# Reading a Nanobody Interface on a Branching Enzyme

## The surface under the nanobody

The nanobody covers a patch of bacterial 1,4-alpha-glucan branching enzyme, which adds branch points to glycogen. The patch mixes greasy residues with charged ones, and glycine-rich loops run along its side. All structures and binding outcomes here are computed by a model; nothing has been measured.

Target sequence: MSQQNRPVRGDHPYEQEITSTDEHEERAGRSLITTDHDVIRRWAEERQARPSTVPGTEHDGRAGVLRFDFPGYGGGDLEEISWDDWFRTFDERGLNFIYQEHRKDGKPSNFFRLENPDREDA

Starting nanobody: QVQLQESGGGLVQAGGSLRLSCAASGQTFSINAMGWFRQAPGKEREFVALIVWGEGGTYYADSVQGRFTISRDNAETTVYLQMNSLKPEDTAVYYCAAILNPDSSRRGPYDYWGQGTQVTVSS

Structure prediction before any mutation:
């Protein structure tokens, strides 16, 4: 993975930045942000999630809309892609990964979203 | 809960244009993307276009690339599909769909669907 040191972009006063797998949420329910590939991969693998894309959104041999396929998820229509393709697309689009480790009640959270801080809302 | 309502379908001659709308209501703050699918009689439903919040971007099926444009209203959760240079093979029921932000709830990538609007392109 060639982009593991890409800095988080934009102003994020409400998120705790995580830069390595040695860093931990300061409290349950905290909103976290990272661009570190090892952090993202570990988060996903701990949840048995597979890197995926939304079918039909692929273009020019590139992954489309990036997602994770979580176990027990009812939709069978996500397309699994390699971590290399997922992270290449993630880095090429300059995205931030916003996520949560635990809900406020302490249970694991599957919440994440991808953010392009240069995009204006339409 | 999110509700989706399509409008703008109809009958048009080949080479013509139509603009479809999809208005979302309910818990719309949780929507991450909205898009369009279509289904002709006897065929599988196929992807047409998607527009994504947050990360941004628009996506199109190869069959409509360059002819259709998806866009959204920044003031309301409404998505538009501008369909130009229409062909008889574009005839189908067009469905609006929405993807919500992920959480531990069990849903597919398209969490909500509209009822559909008929587009008929005559030769």
């Amino acid at each position: 993975m060639s982009q593991q040191n890409r800095p988080v972009r934009g102003d994020h006063p409400y998120e705790q930045e995580i830069t390595s797998t040695d860093e931990h949420e300061e409290r349950a329910g905290r909103s976290l942000i990272t661009t570190d590939h090892d952090v993202i991969r570990r988060w996903a693998e701990e949840r048995q999630a597979r890197p995926s894309t939304v079918p039909g959104t692929e273009h020019d041999g590139r992954a489309g809309v990036l997602r994770f396929d979580f176990p027990g998820y009812g939709g069978g229509d996500l397309e699994e892609i390699s971590w290399d393709d997922w992270f290449r697309t993630f880095d090429e689009r300059g995205l931030n990964f916003i996520y949560q480790e635990h809900r406020k009640d302490g249970k694991p959270s599957n919440f994440f979203r991808l953010e392009n801080p240069d995009r204006e809302d339409a | 809960q999110v509700q989706l309502q399509e409008s703008g379908g109809g009958l048009v001659q080949a080479g013509g244009s139509l603009r479809l709308s999809c208005a979302a209501s309910g818990q719309t703050f949780s929507i991450n993307a909205m898009g369009w699918f279509r289904q002709a009689p006897g065929k599988e439903r196929e992807f047409v276009a998607l527009i994504v919040w947050g990360e941004g971007g628009t996506y199109y099926a190869d069959s409509v690339q360059g002819r259709f444009t998806i866009s959204r209203d920044n003031a309301e959760t409404t998505v538009y599909l501008q369909m130009n240079s229409l062909k008889p093979e574009d005839t189908a029921v067009y469905y609006c769909a929405a993807i919500l932000n992920p959480d531990s709830s069990r849903r597919g990538p398209y969490d909500y669907w509209g009822q559909g609007t008929q587009v008929t392109v005559s030769s």

Residues are numbered sequentially along each chain. On the target, the covered surface includes the loops around V54 to V65 and F70 to L78, the strand from F112 to E115, helix residue R93, and the nearby loop residues N116, R119 and D121.

In the starting model, binder CDR2 supplies E55, which forms a salt bridge with target R93, and Y59, which hydrogen-bonds to R93 and packs on T57, G64 and V65. Binder G54 shares a backbone-backbone hydrogen bond with target N116. CDR3 sets P102 on F112, P109 on D77 and L78, and Y110 on V54. Framework residues F47 and R72 reach G56/T57 and D121. This is the first current lead.

## CDR2 and the tip of CDR3

Problem: What is the likely effect of G57K+P109F, one mutation in CDR2 and one late in CDR3?

Solution: Likely a large loss in binding, so the current lead stays. G57 only grazes target R119, while P109 packs on D77 and L78. The mutant has no dependable modelled pose, so its new contacts cannot be read. Phenylalanine may simply be too bulky for the space proline fills, but the pair does not separate the two mutations.

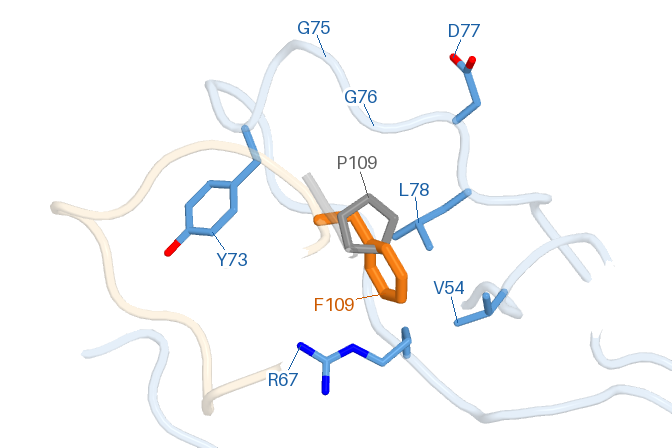
Close-up of P109F, old side chain in gray and new in orange, with target residues including V54, D77 and L78 in blue. Throughout, dashed lines are the polar contacts of just the one model drawn; the description keeps to bonds found in a majority of the models.

Problem: Which direction does the predicted affinity for the target move with L50V+R106K+G108K, which alters CDR2 once and CDR3 twice?

Solution: Downward, and by a lot; the mutant is dropped. In the current lead, L50 lightly touches target T57 and V65, R106 touches Y73, and G108 touches Y73 and G75. The model finds no reliable placement for the mutant. G108K adds a long charged chain where there was none, a plausible cost, though three mutations changed together.

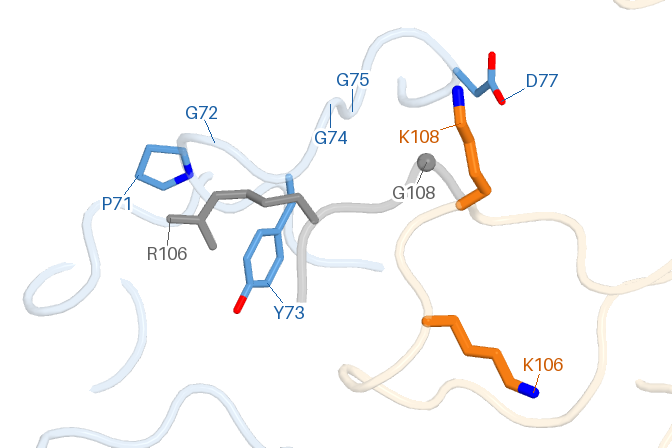
Close-up of R106K and G108K, with target residues including Y73, G75 and D77.

Problem: Suppose G54Y+R106K were present, one mutation in CDR2 and one in CDR3. Would this binder become a poorer binder of the target?

Solution: Yes, a much poorer one by prediction, and the current lead is unchanged. G54 offers target N116 a backbone-backbone hydrogen bond, and R106 brushes Y73. The mutant's pose is too uncertain to show what replaces them. Tyrosine may crowd its bulky binder neighbor W53, but the contacts cannot confirm this.

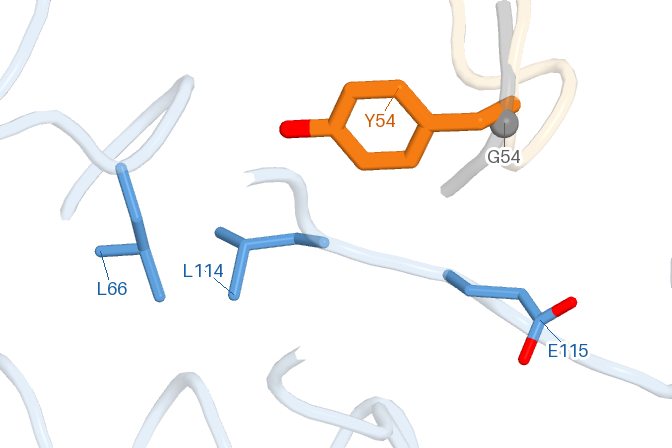
Close-up of G54Y, laid onto the earlier design's pose, with target residues L66, L114 and E115.

Problem: What is the likely effect of W53I+G54Y+R106K, with two neighboring CDR2 mutations and one in CDR3?

Solution: Likely a gain in binding, and this mutant becomes the current lead. I53 now lightly touches target R119 and D121, where W53 had no steady contact. Y54 packs on R113 and keeps the backbone bond with N116. V52 also gains packing on V65, while E55 loses a backbone bond with L114 and K106 has no steady contact. The previous mutant differs only by keeping W53, so W53I makes the difference in this setting, perhaps by giving Y54 room.

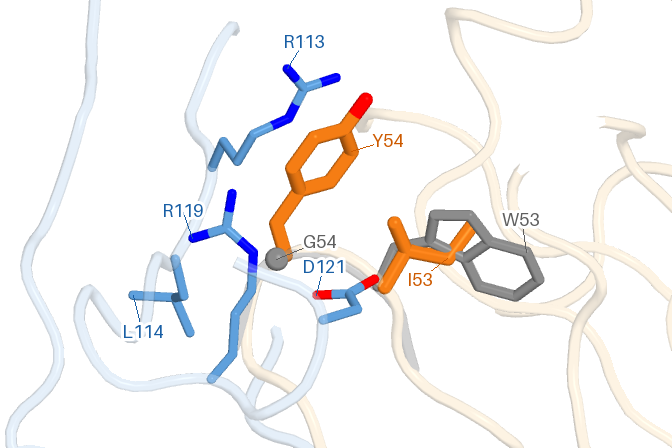
Close-up of W53I and G54Y, with target residues R113, L114, R119 and D121.

## CDR1, the R93 corner and the end of CDR3

Problem: Which direction does the predicted affinity for the target move with S30I+P109A, one mutation in CDR1 and one in CDR3?

Solution: Upward, and the mutant is the new current lead. Residue 30 has no steady target contact before or after. P109 packs on target V54, D77 and L78; A109 touches R67, D77 and L78 only lightly. Elsewhere, E55 regains its backbone bond with L114, the backbone of P102 bonds to Y73, and S105 packs on Y73. The smaller alanine may let CDR3 settle better, though S30I cannot be ruled out as a contributor.

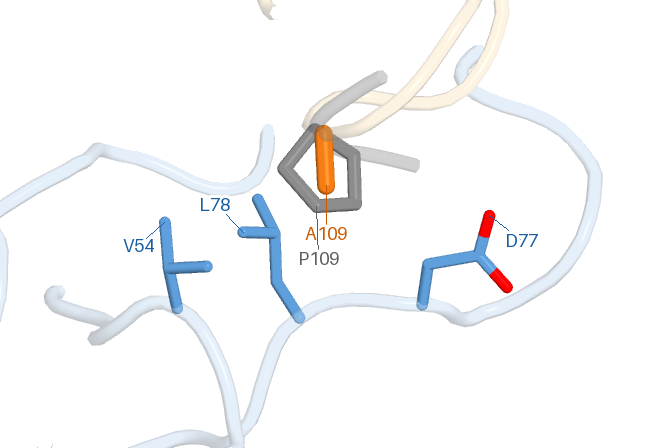
Close-up of P109A, with target residues V54, D77 and L78.

Problem: Suppose Y59I+S105R+G108K were present, one mutation in CDR2 and two in CDR3. Would this binder become a poorer binder of the target?

Solution: Yes, far poorer in the model's estimate, so the current lead holds. Y59 packs on target T57, G64, V65 and R93 and hydrogen-bonds to R93; I59 packs only on T57 and H59. R105 loses S105's packing on Y73, and K108 loses G108's backbone bond to R67. E55 also loses its salt bridge with R93. New contacts, including a salt bridge from R107 to D69, do not make up for this. Isoleucine's side chain cannot hydrogen-bond, a likely part of the cost, but the mutations are not separated.

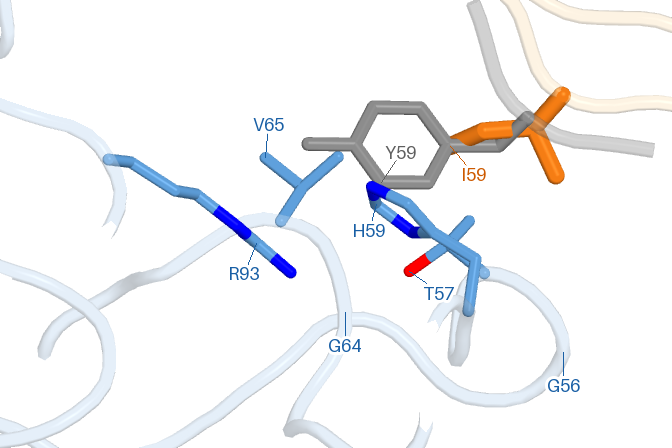
Close-up of Y59I, with target residues including T57, H59, V65 and R93.

Problem: What is the likely effect of I53W+K106R, one mutation in CDR2 and one in CDR3?

Solution: Likely a large loss in binding; neither mutation is kept. I53 lightly touches target R119 and D121, and K106 shares a backbone-backbone hydrogen bond with G74. No trustworthy pose emerges for the mutant. As K106R preserves charge, renewed crowding between W53 and Y54 is a reasonable suspicion, not a proven cause.

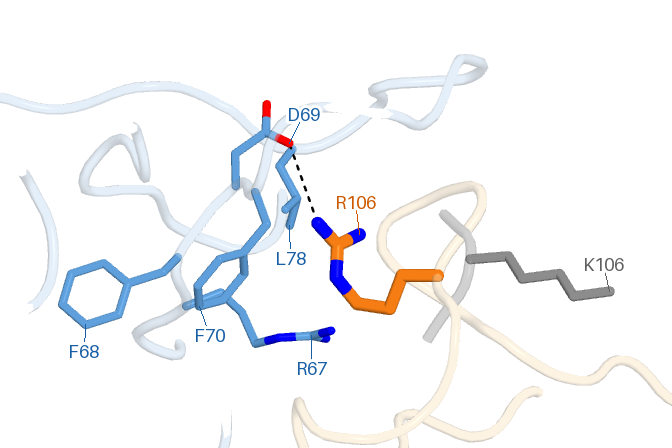
Close-up of K106R, with target residues including R67, D69, F70 and L78.

## CDR3 across the strand and the glycine loop

Problem: Which direction does the predicted affinity for the target move with D103S+A109N, both in CDR3?

Solution: Sharply downward, leaving the current lead in place. D103 packs on target N110 and F111, but S103 keeps only F111. A109 touches R67, D77 and L78, whereas N109 packs on L78 alone. S105 also loses Y73. Asparagine's polar group may be a poor partner for greasy L78, but D103S could matter just as much.

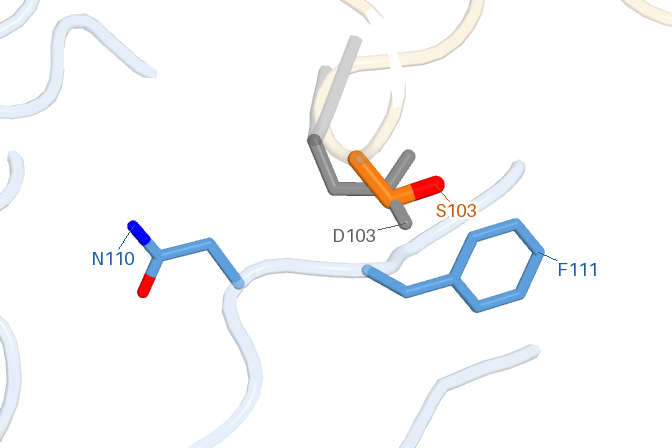
Close-up of D103S, with target residues N110 and F111.

Problem: Suppose I53L+K106G+R107P were present, one mutation in CDR2 and two in CDR3. Would this binder become a poorer binder of the target?

Solution: Yes, a far poorer one by prediction, and the mutant is set aside. R107 forms a salt bridge with target D77 and packs on G75, K106 holds G74 through the backbone, and I53 touches R119 and D121. The mutant cannot be placed with confidence. Proline carries no charge to pair with D77, which probably hurts, though the three mutations share the result.

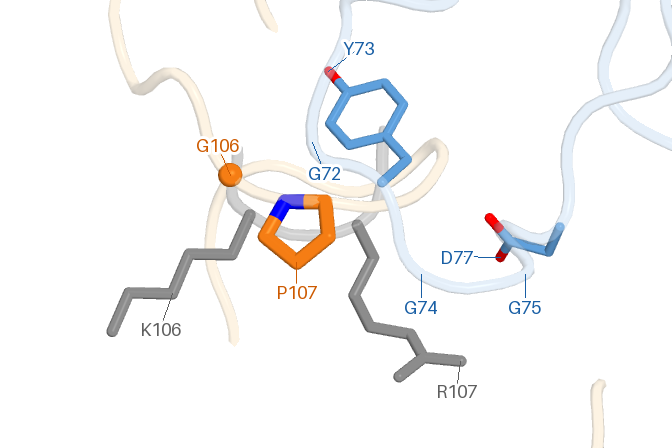
Close-up of K106G and R107P, with target residues including Y73, G74, G75 and D77.

Problem: What is the likely effect of V52Y+Y54H+G108N, two mutations in CDR2 and one in CDR3?

Solution: Likely a large loss in binding, so the current lead carries on. V52 packs on target V65, Y54 packs on R113 and bonds to N116 through the backbone, and G108 makes a backbone hydrogen bond to R67. The mutant's modelled position is unreliable. Tyrosine may be too large for V52's place, but no single mutation can be blamed.

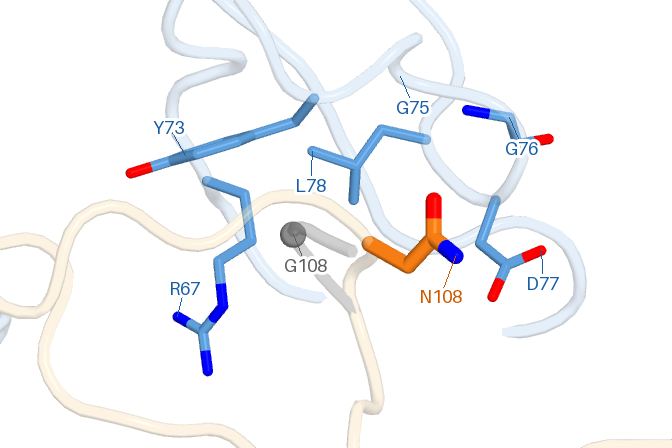
Close-up of G108N, with target residues including R67, Y73, G75 and D77.

Problem: Which direction does the predicted affinity for the target move with N101S+D103P+S105V, all in CDR3?

Solution: Downward, by a plain margin; the current lead remains. S101's side chain gains a hydrogen bond to the backbone of target F112, but P103 gives up N110 and F111 for a light touch on R67, and V105 loses Y73. E55 loses both R93 and its backbone bond with L114, and I99 loses V54. Proline lacks the polar group that aspartate offers N110, one possible reason among the three changes.

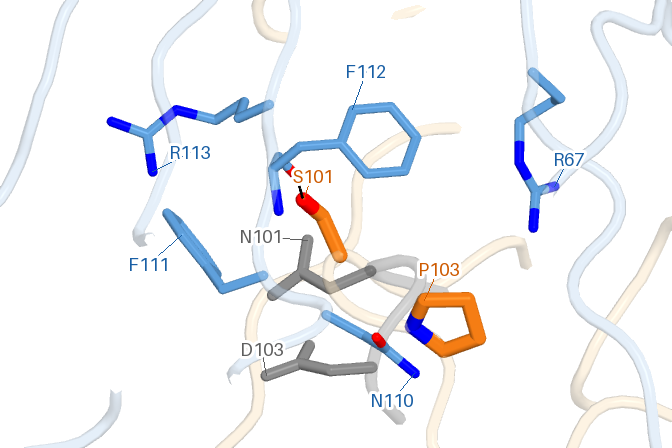
Close-up of N101S and D103P, with target residues including R67, N110, F111 and F112.

Problem: Suppose I99D+R107Q were present, both in CDR3. Would this binder become a poorer binder of the target?

Solution: Yes, far poorer as modelled, and the current lead is kept. I99 packs on target V54, while R107 pairs with D77 and packs on G75. The mutant has no clear pose. Aspartate puts a charge where a greasy side chain met V54, a likely penalty, though R107Q also removes the charge facing D77.

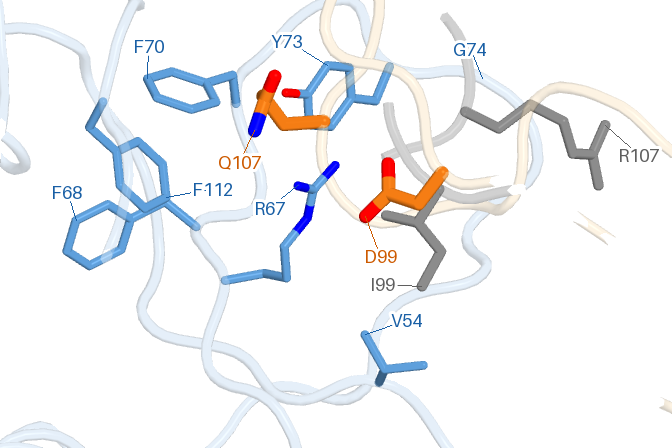
Close-up of I99D and R107Q, laid onto the earlier design's pose, with target residues including V54, R67 and G74.

Problem: What is the likely effect of D103G+A109N, both in CDR3?

Solution: Likely a large loss in binding, and nothing is carried forward. D103 packs on target N110 and F111; A109 lightly touches R67, D77 and L78. The mutant's placement is again unresolved. Glycine has no side chain to cover N110 and F111, but A109N accompanies it, so the blame stays shared.

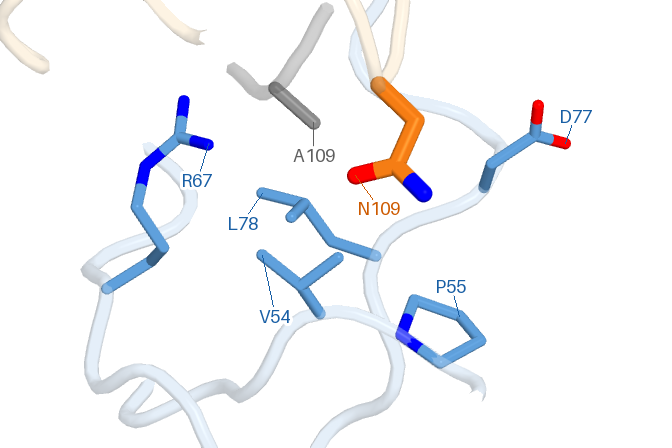
Close-up of A109N, with target residues including V54, R67, D77 and L78.

## Around V65, R113 and V54

Problem: Which direction does the predicted affinity for the target move with V52T, a single mutation in CDR2?

Solution: Upward, and T52 joins the current lead. Like V52, T52 packs on target V65, and framework residue N74 now packs on D121. Yet E55 loses its salt bridge with R93 and its backbone bond with L114. The gain belongs to V52T, but the contacts do not really explain it. Threonine is close to valine in size, which may be why the packing survives.

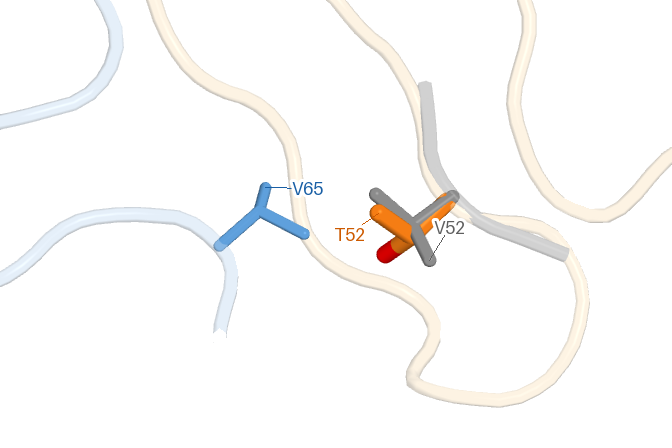
Close-up of V52T, with target residue V65.

Problem: Suppose Y54R+N101G were present, one mutation in CDR2 and one in CDR3. Would this binder become a poorer binder of the target?

Solution: Yes, a much poorer one by prediction, so the current lead stands. R54 still packs on target R113, keeps the backbone bond with N116 and gains a salt bridge with E115, but it brings like charge close to R113. That repulsion is a likely cost. G101 drops N101's light contacts, and N74 loses D121, so the pair leaves some doubt.

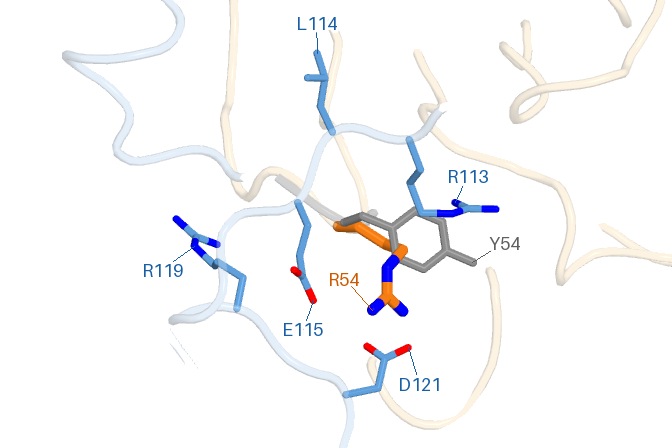
Close-up of Y54R, with target residues including R113, E115, R119 and D121.

Problem: What is the likely effect of I99W, a single mutation in CDR3?

Solution: Likely a large loss in binding, and I99 stays. W99 packs on target V54 and R67, and F29 and N32 gain hydrogen bonds to R113. But P102 and S105 lose Y73, and K106 loses G74. Tryptophan's bulk probably shifts CDR3 away from its better arrangement.

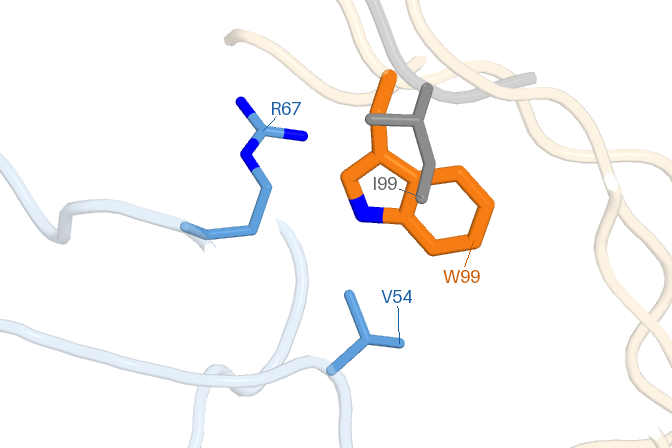
Close-up of I99W, with target residues V54 and R67.

## The complete interface

The overall best is the mutant that added V52T. It carries S30I+V52T+W53I+G54Y+R106K+P109A and is predicted to bind far better than the start.

Best design: QVQLQESGGGLVQAGGSLRLSCAASGQTFIINAMGWFRQAPGKEREFVALITIYEGGTYYADSVQGRFTISRDNAETTVYLQMNSLKPEDTAVYYCAAILNPDSSKRGAYDYWGQGTQVTVSS

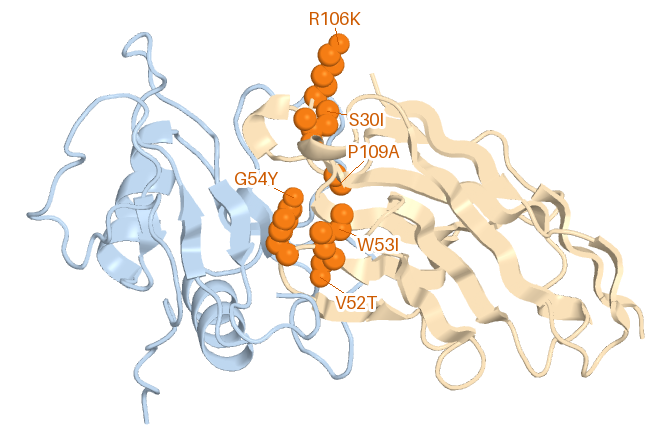
The whole final complex, target in pale blue and binder in pale orange, with side chains that differ from the start as orange spheres.

## What this target wants from a binder

The predictions favor a CDR2 with a modest side chain at 52 against target V65, where threonine beats valine, and isoleucine at 53 beside tyrosine at 54. Tyrosine suits R113; arginine there brings like charge, and tryptophan at 53 beside Y54 appears only in losing mutants. Y59 looks worth keeping for R93 and its neighbors, though it was changed only in company. E55 lies on L95 and L114 in the best model, without its earlier salt bridge to R93.

In CDR3, the clearest lesson is to keep I99 on V54: tryptophan alone is costly, and aspartate fails alongside another change. R107 is best left positive to face D77, D103 left to cover N110 and F111, and G108 left small, with the caution that their replacements were always tested in groups. At 109, small alanine appears in a winning pair, while phenylalanine and asparagine appear only in losing ones. Lysine at 106 is acceptable, and its backbone bond to G74 seems worth preserving.

Above all, avoid bulk or misplaced charge that could unsettle CDR3. A new contact is not enough if the rest of the loop loses its hold.